A phenylalanine in a loop was the only aromatic residue in an otherwise largely helical site on the target, a bacterial MPN domain-containing protein. The helices offered a mixture of aliphatic and charged side chains to a 63-residue minibinder. All structures and binding effects described here were computed, and experiments might show something different.

Target sequence: MQHFTDEERGVIAQALEILERKLQGTTVLESPEAVRCYLRLQLGAESNEHFGMLFLDAKHRVLSFKRLFQGSIDSASVYPRVVVQEALACNAAAAIAVHNHPSGCVEPSRADSHLTAKLKDALSLVDVRLIDHIVVGTSRSYSFAESGLL

Starting binder: SISPFIIRVMFPLYDLLLLIRRDPRLRRQIRRSKDAFKRYVEAGDSDGADRELDAFFEMVRAN

Predicted complex (target, then binder):
Amino acid sequence: MQHFTDEERGVIAQALEILERKLQGTTVLESPEAVRCYLRLQLGAESNEHFGMLFLDAKHRVLSFKRLFQGSIDSASVYPRVVVQEALACNAAAAIAVHNHPSGCVEPSRADSHLTAKLKDALSLVDVRLIDHIVVGTSRSYSFAESGLL
Amino acid sequence: SISPFIIRVMFPLYDLLLLIRRDPRLRRQIRRSKDAFKRYVEAGDSDGADRELDAFFEMVRAN
């Protein structure tokens, strides 16, 4: 579904407003389930591929969620320099990478694995721990960490 | 009928709020809203579902 109705856009906007208002400053996303739900809300309904970063402080409170790239997501389209810049701008201690598959199939590609390793290395140089990379659809998600690939 | 997209947004939202909000009274209200919305969806009652979502968003904003 590449196009949303006015009603659908209204529901999305209200959901995202709740996330911003009710999540920041008081929310700890310590459970894998809470992280998955949050990221599915952020990107799971997008009609094209988006890549984002969830930046966290040392207590795993949400600092910022940034949508950084869109289109075909791979090592050529995701620039670690930009990810590092954003991590430093918000003083992140940890981060979770996320992108969506509009098809709803959340199996990671080989390109996703290469990208994950590249981002982990880049962030580690600036003392930011990449704790997971999550692939989301509207109703499902895949975690690299839970699968032992991170 | 109710948009499948709205359904796919709302159930993760209900679930996330139940995971992160700690006030037992608020949690009961959220759970009651989730259950009511689910029943309207299952019955194909789009007017009921819309009214439930309006009430839910108002309640969450107030709390």
């Amino acid at each position: 579904m590449q196009h949303f109705t006015d009603e659908e856009r209204g529901v999305i906007a209200q959901a995202l407003e709740i996330l911003e208002r009710k999540l920041q400053g008081t929310t700890v996303l310590e459970s894998p389930e809470a992280v998955r739900c949050y990221l599915r809300l952020q990107l799971g309904a997008e009609s094209n591929e988006h890549f984002g970063m969830l930046f966290l402080d040392a207590k795993h409170r949400v600092l910022s969620f940034k949508r950084l790239f869109q289109g075909s997501i791979d090592s050529a389209s995701v620039y670690p320099r930009v990810v590092v810049q954003e991590a430093l701008a918000c003083n992140a201690a940890a981060a979770i990478a996320v992108h969506n598959h509009p098809s709803g199939c959340v199996e990671p590609s080989r390109a996703d694995s290469h990208l994950t390793a590249k981002l982990k290395d880049a962030l580690s140089l600036v003392d930011v721990r990449l704790i997971d990379h999550i692939v989301v659809g509207t109703s499902r998600s895949y975690s690299f960490a839970e699968s032992g690939l991170l | 009928s109710i948009s499948p997209f709205i359904i796919r947004v709302m159930f993760p939202l209900y679930d996330l709020l139940l995971l992160i909000r700690r006030d037992p009274r608020l949690r009961r209200q959220i759970r009651r809203s989730k259950d009511a919305f689910k029943r309207y969806v299952e019955a194909g009652d789009s007017d009921g579902a819309d009214r439930e979502l309006d009430a839910f968003f108002e309640m969450v904003r107030a709390n």

Each design was compared with the reference, the best binder up to that point. The first reference was the starting binder, which could not be placed reliably on the target.

## Design 1: L19A and R61V

The double mutant L19A/R61V was predicted to be affinity-reducing. It shortened a leucine in binder helix 1 and removed a positive charge from helix 3. Neither it nor the reference had a dependable pose, so contacts could not explain the loss.

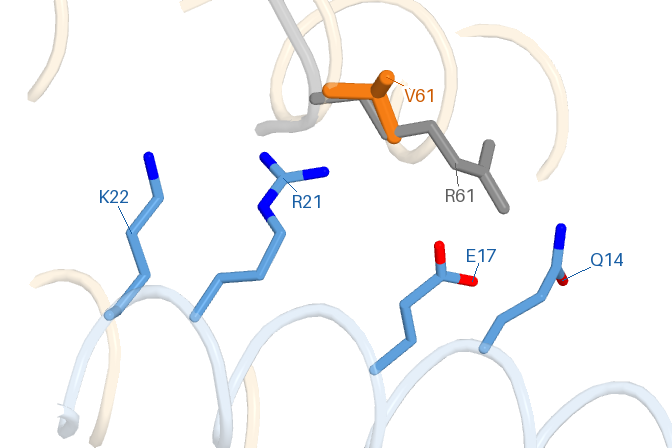
Binder mutation R61V, with the old side chain in gray, the new one in orange, and target Q14, E17, R21 and K22 in blue. In every panel, a dashed line is a polar contact in that particular model; the text goes by what most predictions agree on, which may be fewer bonds.

## Design 2: F57N

Variant F57N, modelled against the target, showed a loss in affinity. An aromatic ring in helix 3 became a small polar amide. Losing hydrophobic surface may have mattered, but the binding geometry remained uncertain.

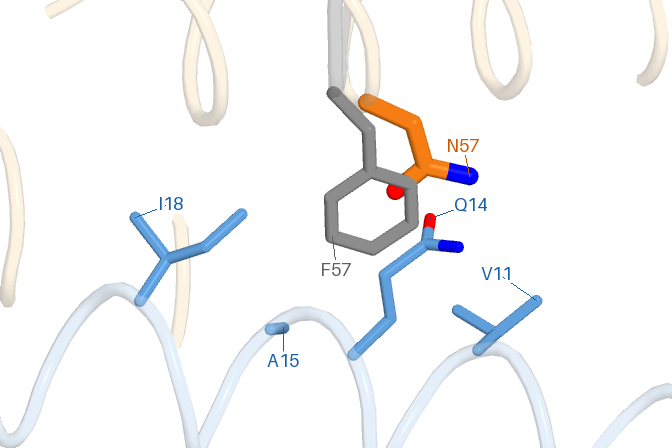
F57N with target V11, Q14, A15 and I18.

## Design 3: L16A

The predicted effect of L16A was to strengthen binding greatly. The binder now took up a defined position, with A16 in helix 1 resting against target A34. A methyl group probably allowed a close approach that the bulkier leucine had obstructed. L16A was carried forward into the new reference.

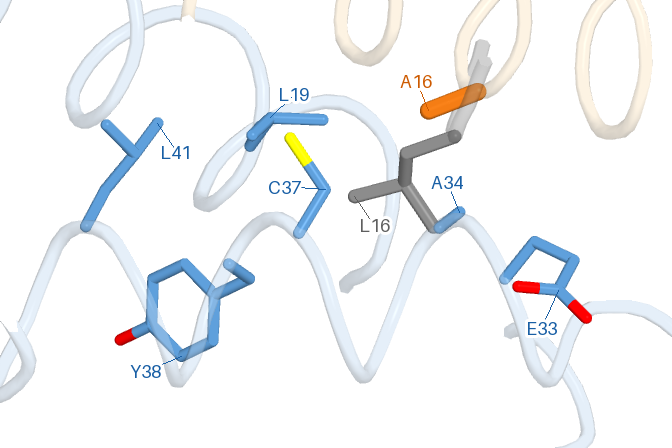
L16A with target L19, E33, A34, C37, Y38 and L41.

## Design 4: V60A

With V60A installed, the binder was expected to be inferior. In helix 3, V60 had touched target I18 and made a backbone hydrogen bond to target R21. Alanine kept the I18 contact but lost the bond, suggesting that valine's bulk helped position the end of the helix.

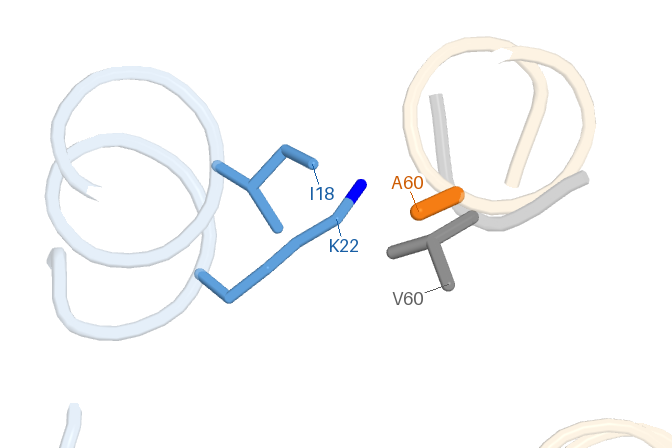
V60A with target I18 and K22.

## Design 5: I6V

Mutation I6V was computed to be affinity-reducing. I6 in helix 1 had lain against target E7, E8 and V11, whereas valine, one carbon smaller, reached only E8 and V11. Binder F57 also lost target V11. New contacts from binder I20 to target A34 and from binder R61 to target Q14 apparently did not compensate.

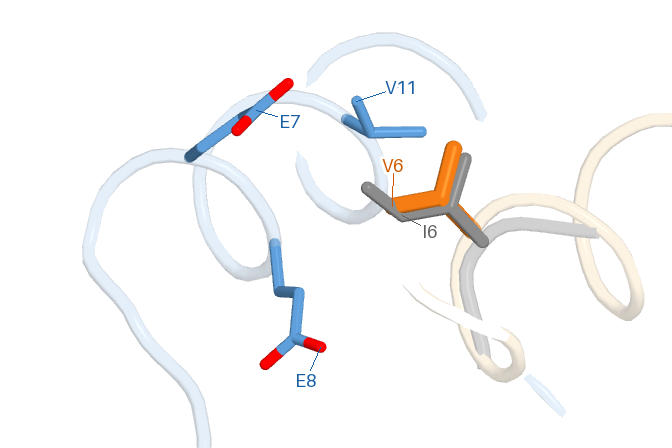
I6V with target E7, E8 and V11.

## Design 6: V9F

Variant V9F showed a large predicted loss in affinity. V9 in helix 1 had met target L41, and with phenylalanine the binder no longer docked convincingly. Both side chains are hydrophobic, so the likely difficulty was fitting a rigid ring into a space suited to valine.

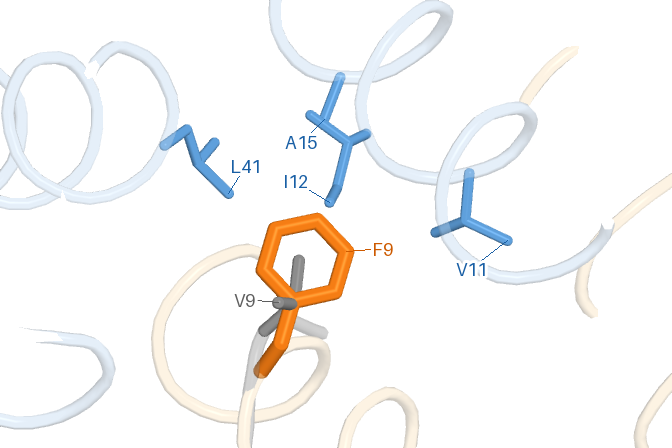
V9F with target V11, I12, A15 and L41.

## Design 7: F5L

What F5L did to modelled binding was weaken it sharply. F5, early in helix 1, had contacted target F4, E8, I12 and T138, but the leucine variant had no reliable placement. A branched side chain may have fitted poorly where a flat ring had lain.

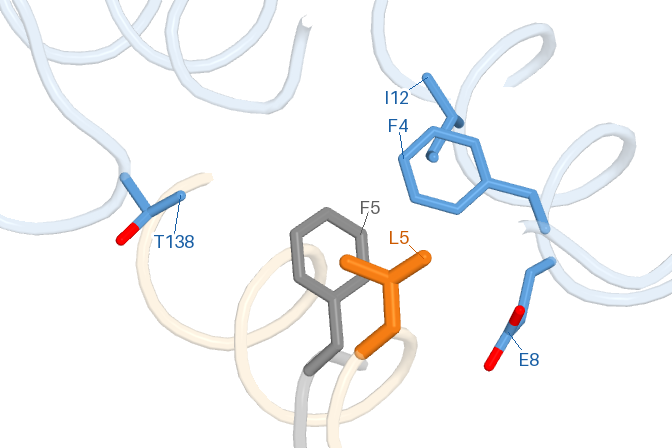
F5L with target F4, E8, I12 and T138.

## Design 8: P12E and R61K

With P12E and R61K installed, the binder was predicted to be far inferior. P12 in helix 1 had only grazed target C37 and R40, while R61 had hydrogen-bonded to target Q14 and, through its backbone, to target R21. The variant's pose was uncertain. Lysine lacks arginine's branched hydrogen-bonding group, and replacing proline can reshape a helix, so either mutation could have been responsible.

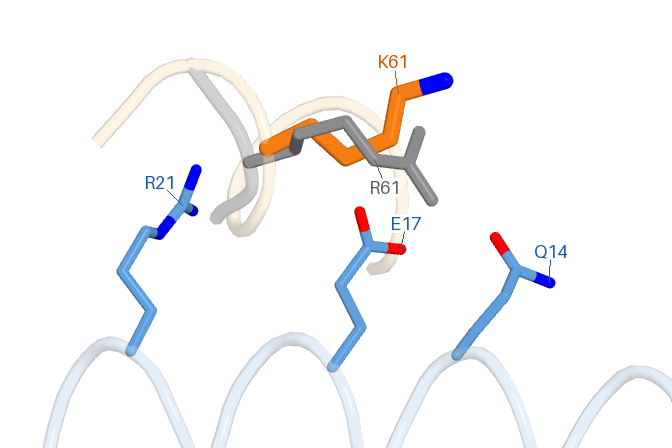
R61K, overlaid on the reference pose, with target Q14, E17 and R21.

## Design 9: A16I

The prediction classed A16I as strongly affinity-reducing. Alanine had sat against target A34, and isoleucine left the binder without a settled position. Leucine and isoleucine had now both fared much worse than alanine, which pointed to a size limit at this position.

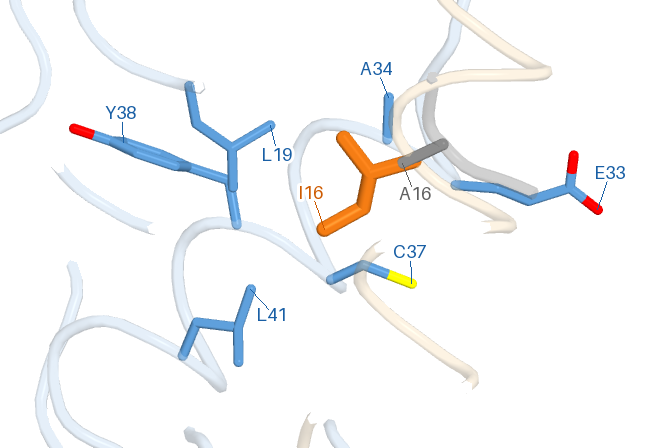
A16I with target L19, E33, A34, C37, Y38 and L41.

## Design 10: S3I

Variant S3I gave a large computed loss in affinity. S3, in the loop before helix 1, had touched target E8 and hydrogen-bonded to it. Isoleucine has no hydroxyl to offer a carboxylate, which may explain why no clear binding mode remained.

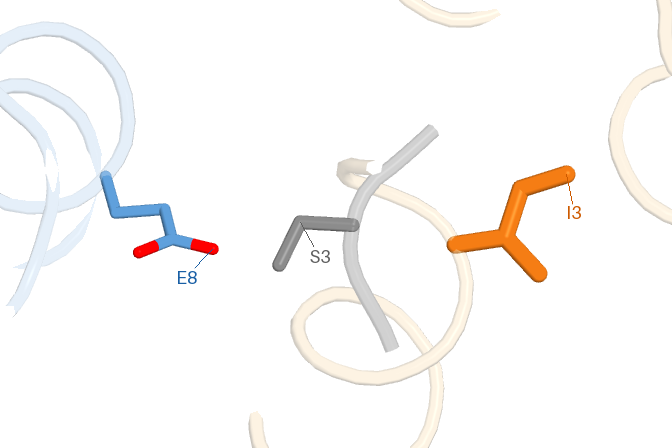
S3I with target E8.

## Design 11: F5Y and I20K

Together, F5Y and I20K were predicted to weaken binding severely. F5 had lain against target F4, E8, I12 and T138, and I20, at the other end of helix 1, against target K22 and L23. The variant could not be placed with confidence. The added hydroxyl may have been hard to bury, or the lysine may have been repelled by target K22.

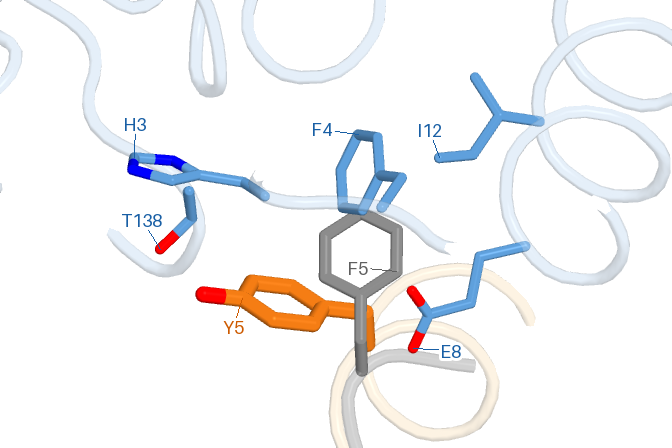
F5Y with target H3, F4, E8, I12 and T138.

## Design 12: I6T

With I6T in place, the binder was expected to be much poorer. Isoleucine's packing against target E7, E8 and V11 gave way to an uncertain pose. Threonine resembles valine in shape but is polar, so its larger penalty suggested that position 6 needed hydrophobicity as well as reach.

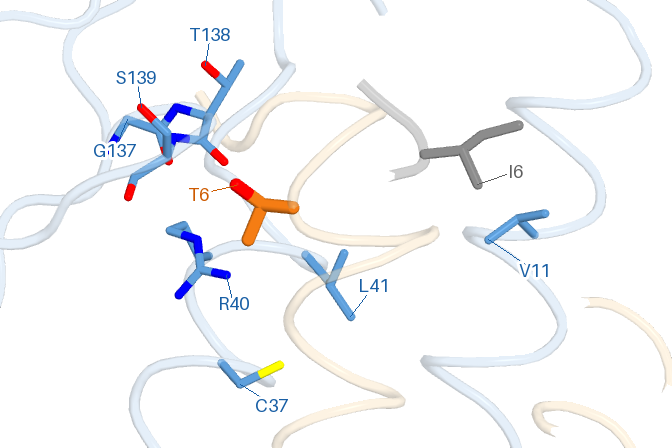
I6T, overlaid on the reference pose, with target V11, C37, R40, L41, G137, T138 and S139.

## Design 13: A62R and N63Q

The pair A62R/N63Q was predicted to be affinity-reducing. A62 in helix 3 had made no lasting contact with the target, and the terminal N63 had bonded to target K22 through its backbone. The variant lacked a trustworthy pose, which these contacts did not readily explain.

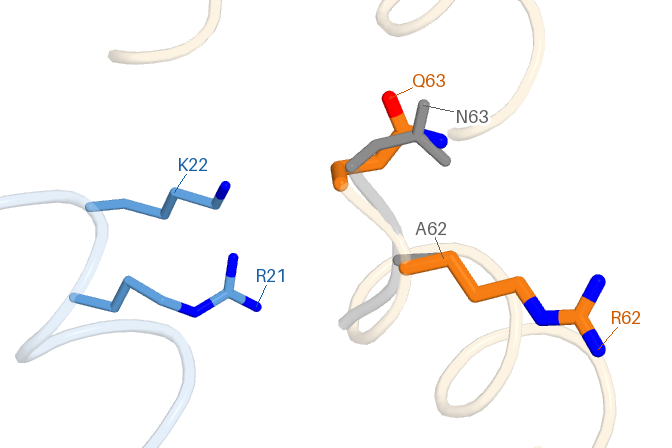
A62R and N63Q with target R21 and K22.

## Design 14: S3N and I6K

Variant S3N/I6K, modelled against the target, showed a steep loss in affinity. It replaced both the serine bonded to target E8 and the isoleucine lying against target E7, E8 and V11, and no dependable complex emerged. Although lysine might seem suited to the nearby glutamates, the result agreed with a need for nonpolar packing at position 6. S3N could also have contributed.

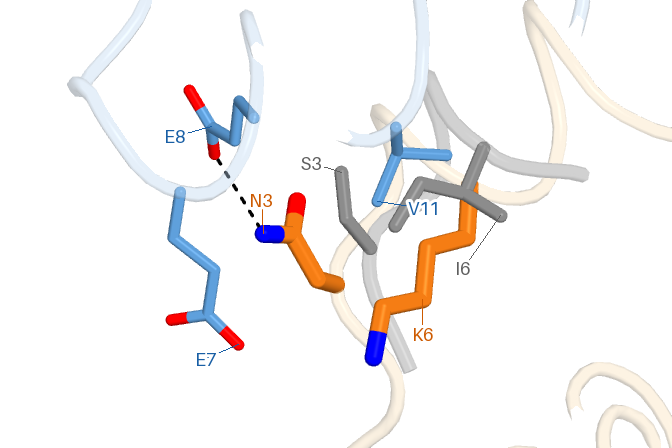
S3N and I6K with target E7, E8 and V11.

## Design 15: F5A and L19E

The joint effect of F5A and L19E was to strengthen predicted binding greatly. A5 retained target F4 and E8 but gave up I12 and T138. Binder L19 had touched only target E33, whereas E19 lay against S31 and E33 and hydrogen-bonded to the backbone of E33 and A34. Binder M10, A16 and I20 also gained contacts with target V11, C37 and A34, respectively.

Target E33 and A34 lay at the start of a helix, where exposed backbone NH groups can welcome a carboxylate. Such helix capping was a plausible source of the gain, although neither mutation was tested alone. Both were carried forward.

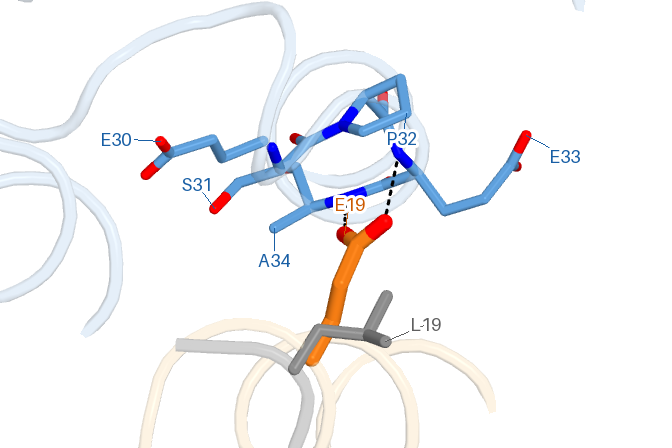
L19E with target E30, S31, P32, E33 and A34.

## Design 16: L53R

With L53R installed, the binder was predicted to be superior. L53 in helix 3 had made no consistent target contact, but arginine formed a salt bridge with target E7 and rested against V11. Its long aliphatic stem and charged tip seemed to suit this mixed patch, outweighing the lost contact between binder M10 and target V11. L53R was kept.

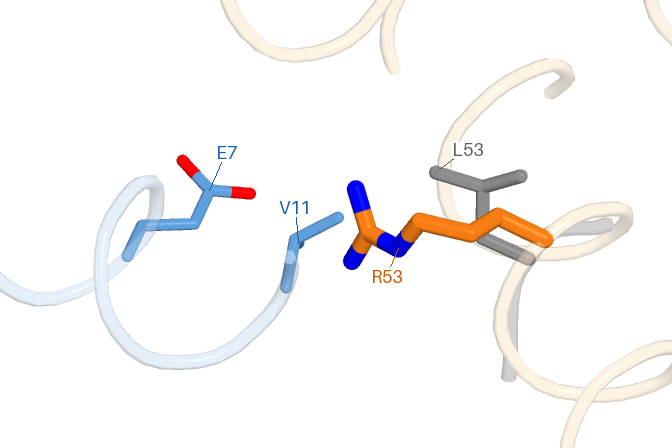
L53R with target E7 and V11.

## What the predictions favored

The best design combined F5A, L16A, L19E and L53R. It had a confidently modelled interface and was predicted to bind far better than the starting binder.

Final binder: SISPAIIRVMFPLYDALLEIRRDPRLRRQIRRSKDAFKRYVEAGDSDGADRERDAFFEMVRAN

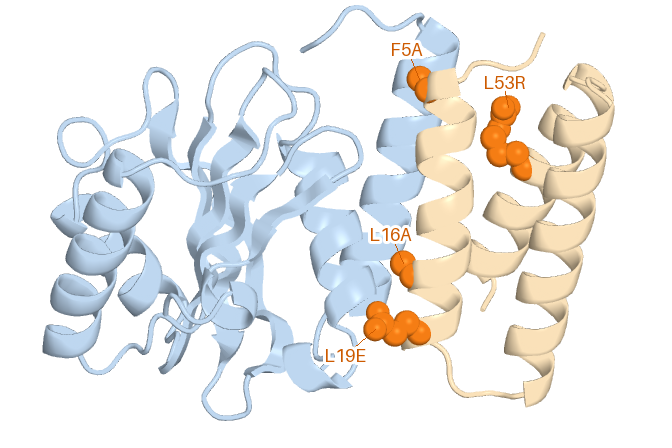
The final complex, with the target in pale blue, the binder in pale orange, and side chains that differ from the start as orange spheres.

The predictions favored a closely fitted aliphatic face on binder helix 1: isoleucine at 6 against target V11, valine at 9 against L41, and a small alanine at 16 against A34 and C37. Binder L13, L17 and I20 extended this face along the target helix from A15 to L23. From helix 3, F57 covered target V11, Q14 and I18, and valine was preferred to alanine at 60.

Around this core, the favored polar residues each had a partner: serine at 3 for target E8, arginine at 53 for E7, arginine at 61 for Q14 and E17, and glutamate at 19 for the backbone of E33 and A34. Position 5 could do without its ring, at least when alanine there accompanied E19, although leucine fared badly. The clearest changes to avoid were added bulk at 9 or 16, a shorter or polar residue at 6, and removal of the hydroxyl at 3 or the ring at 57.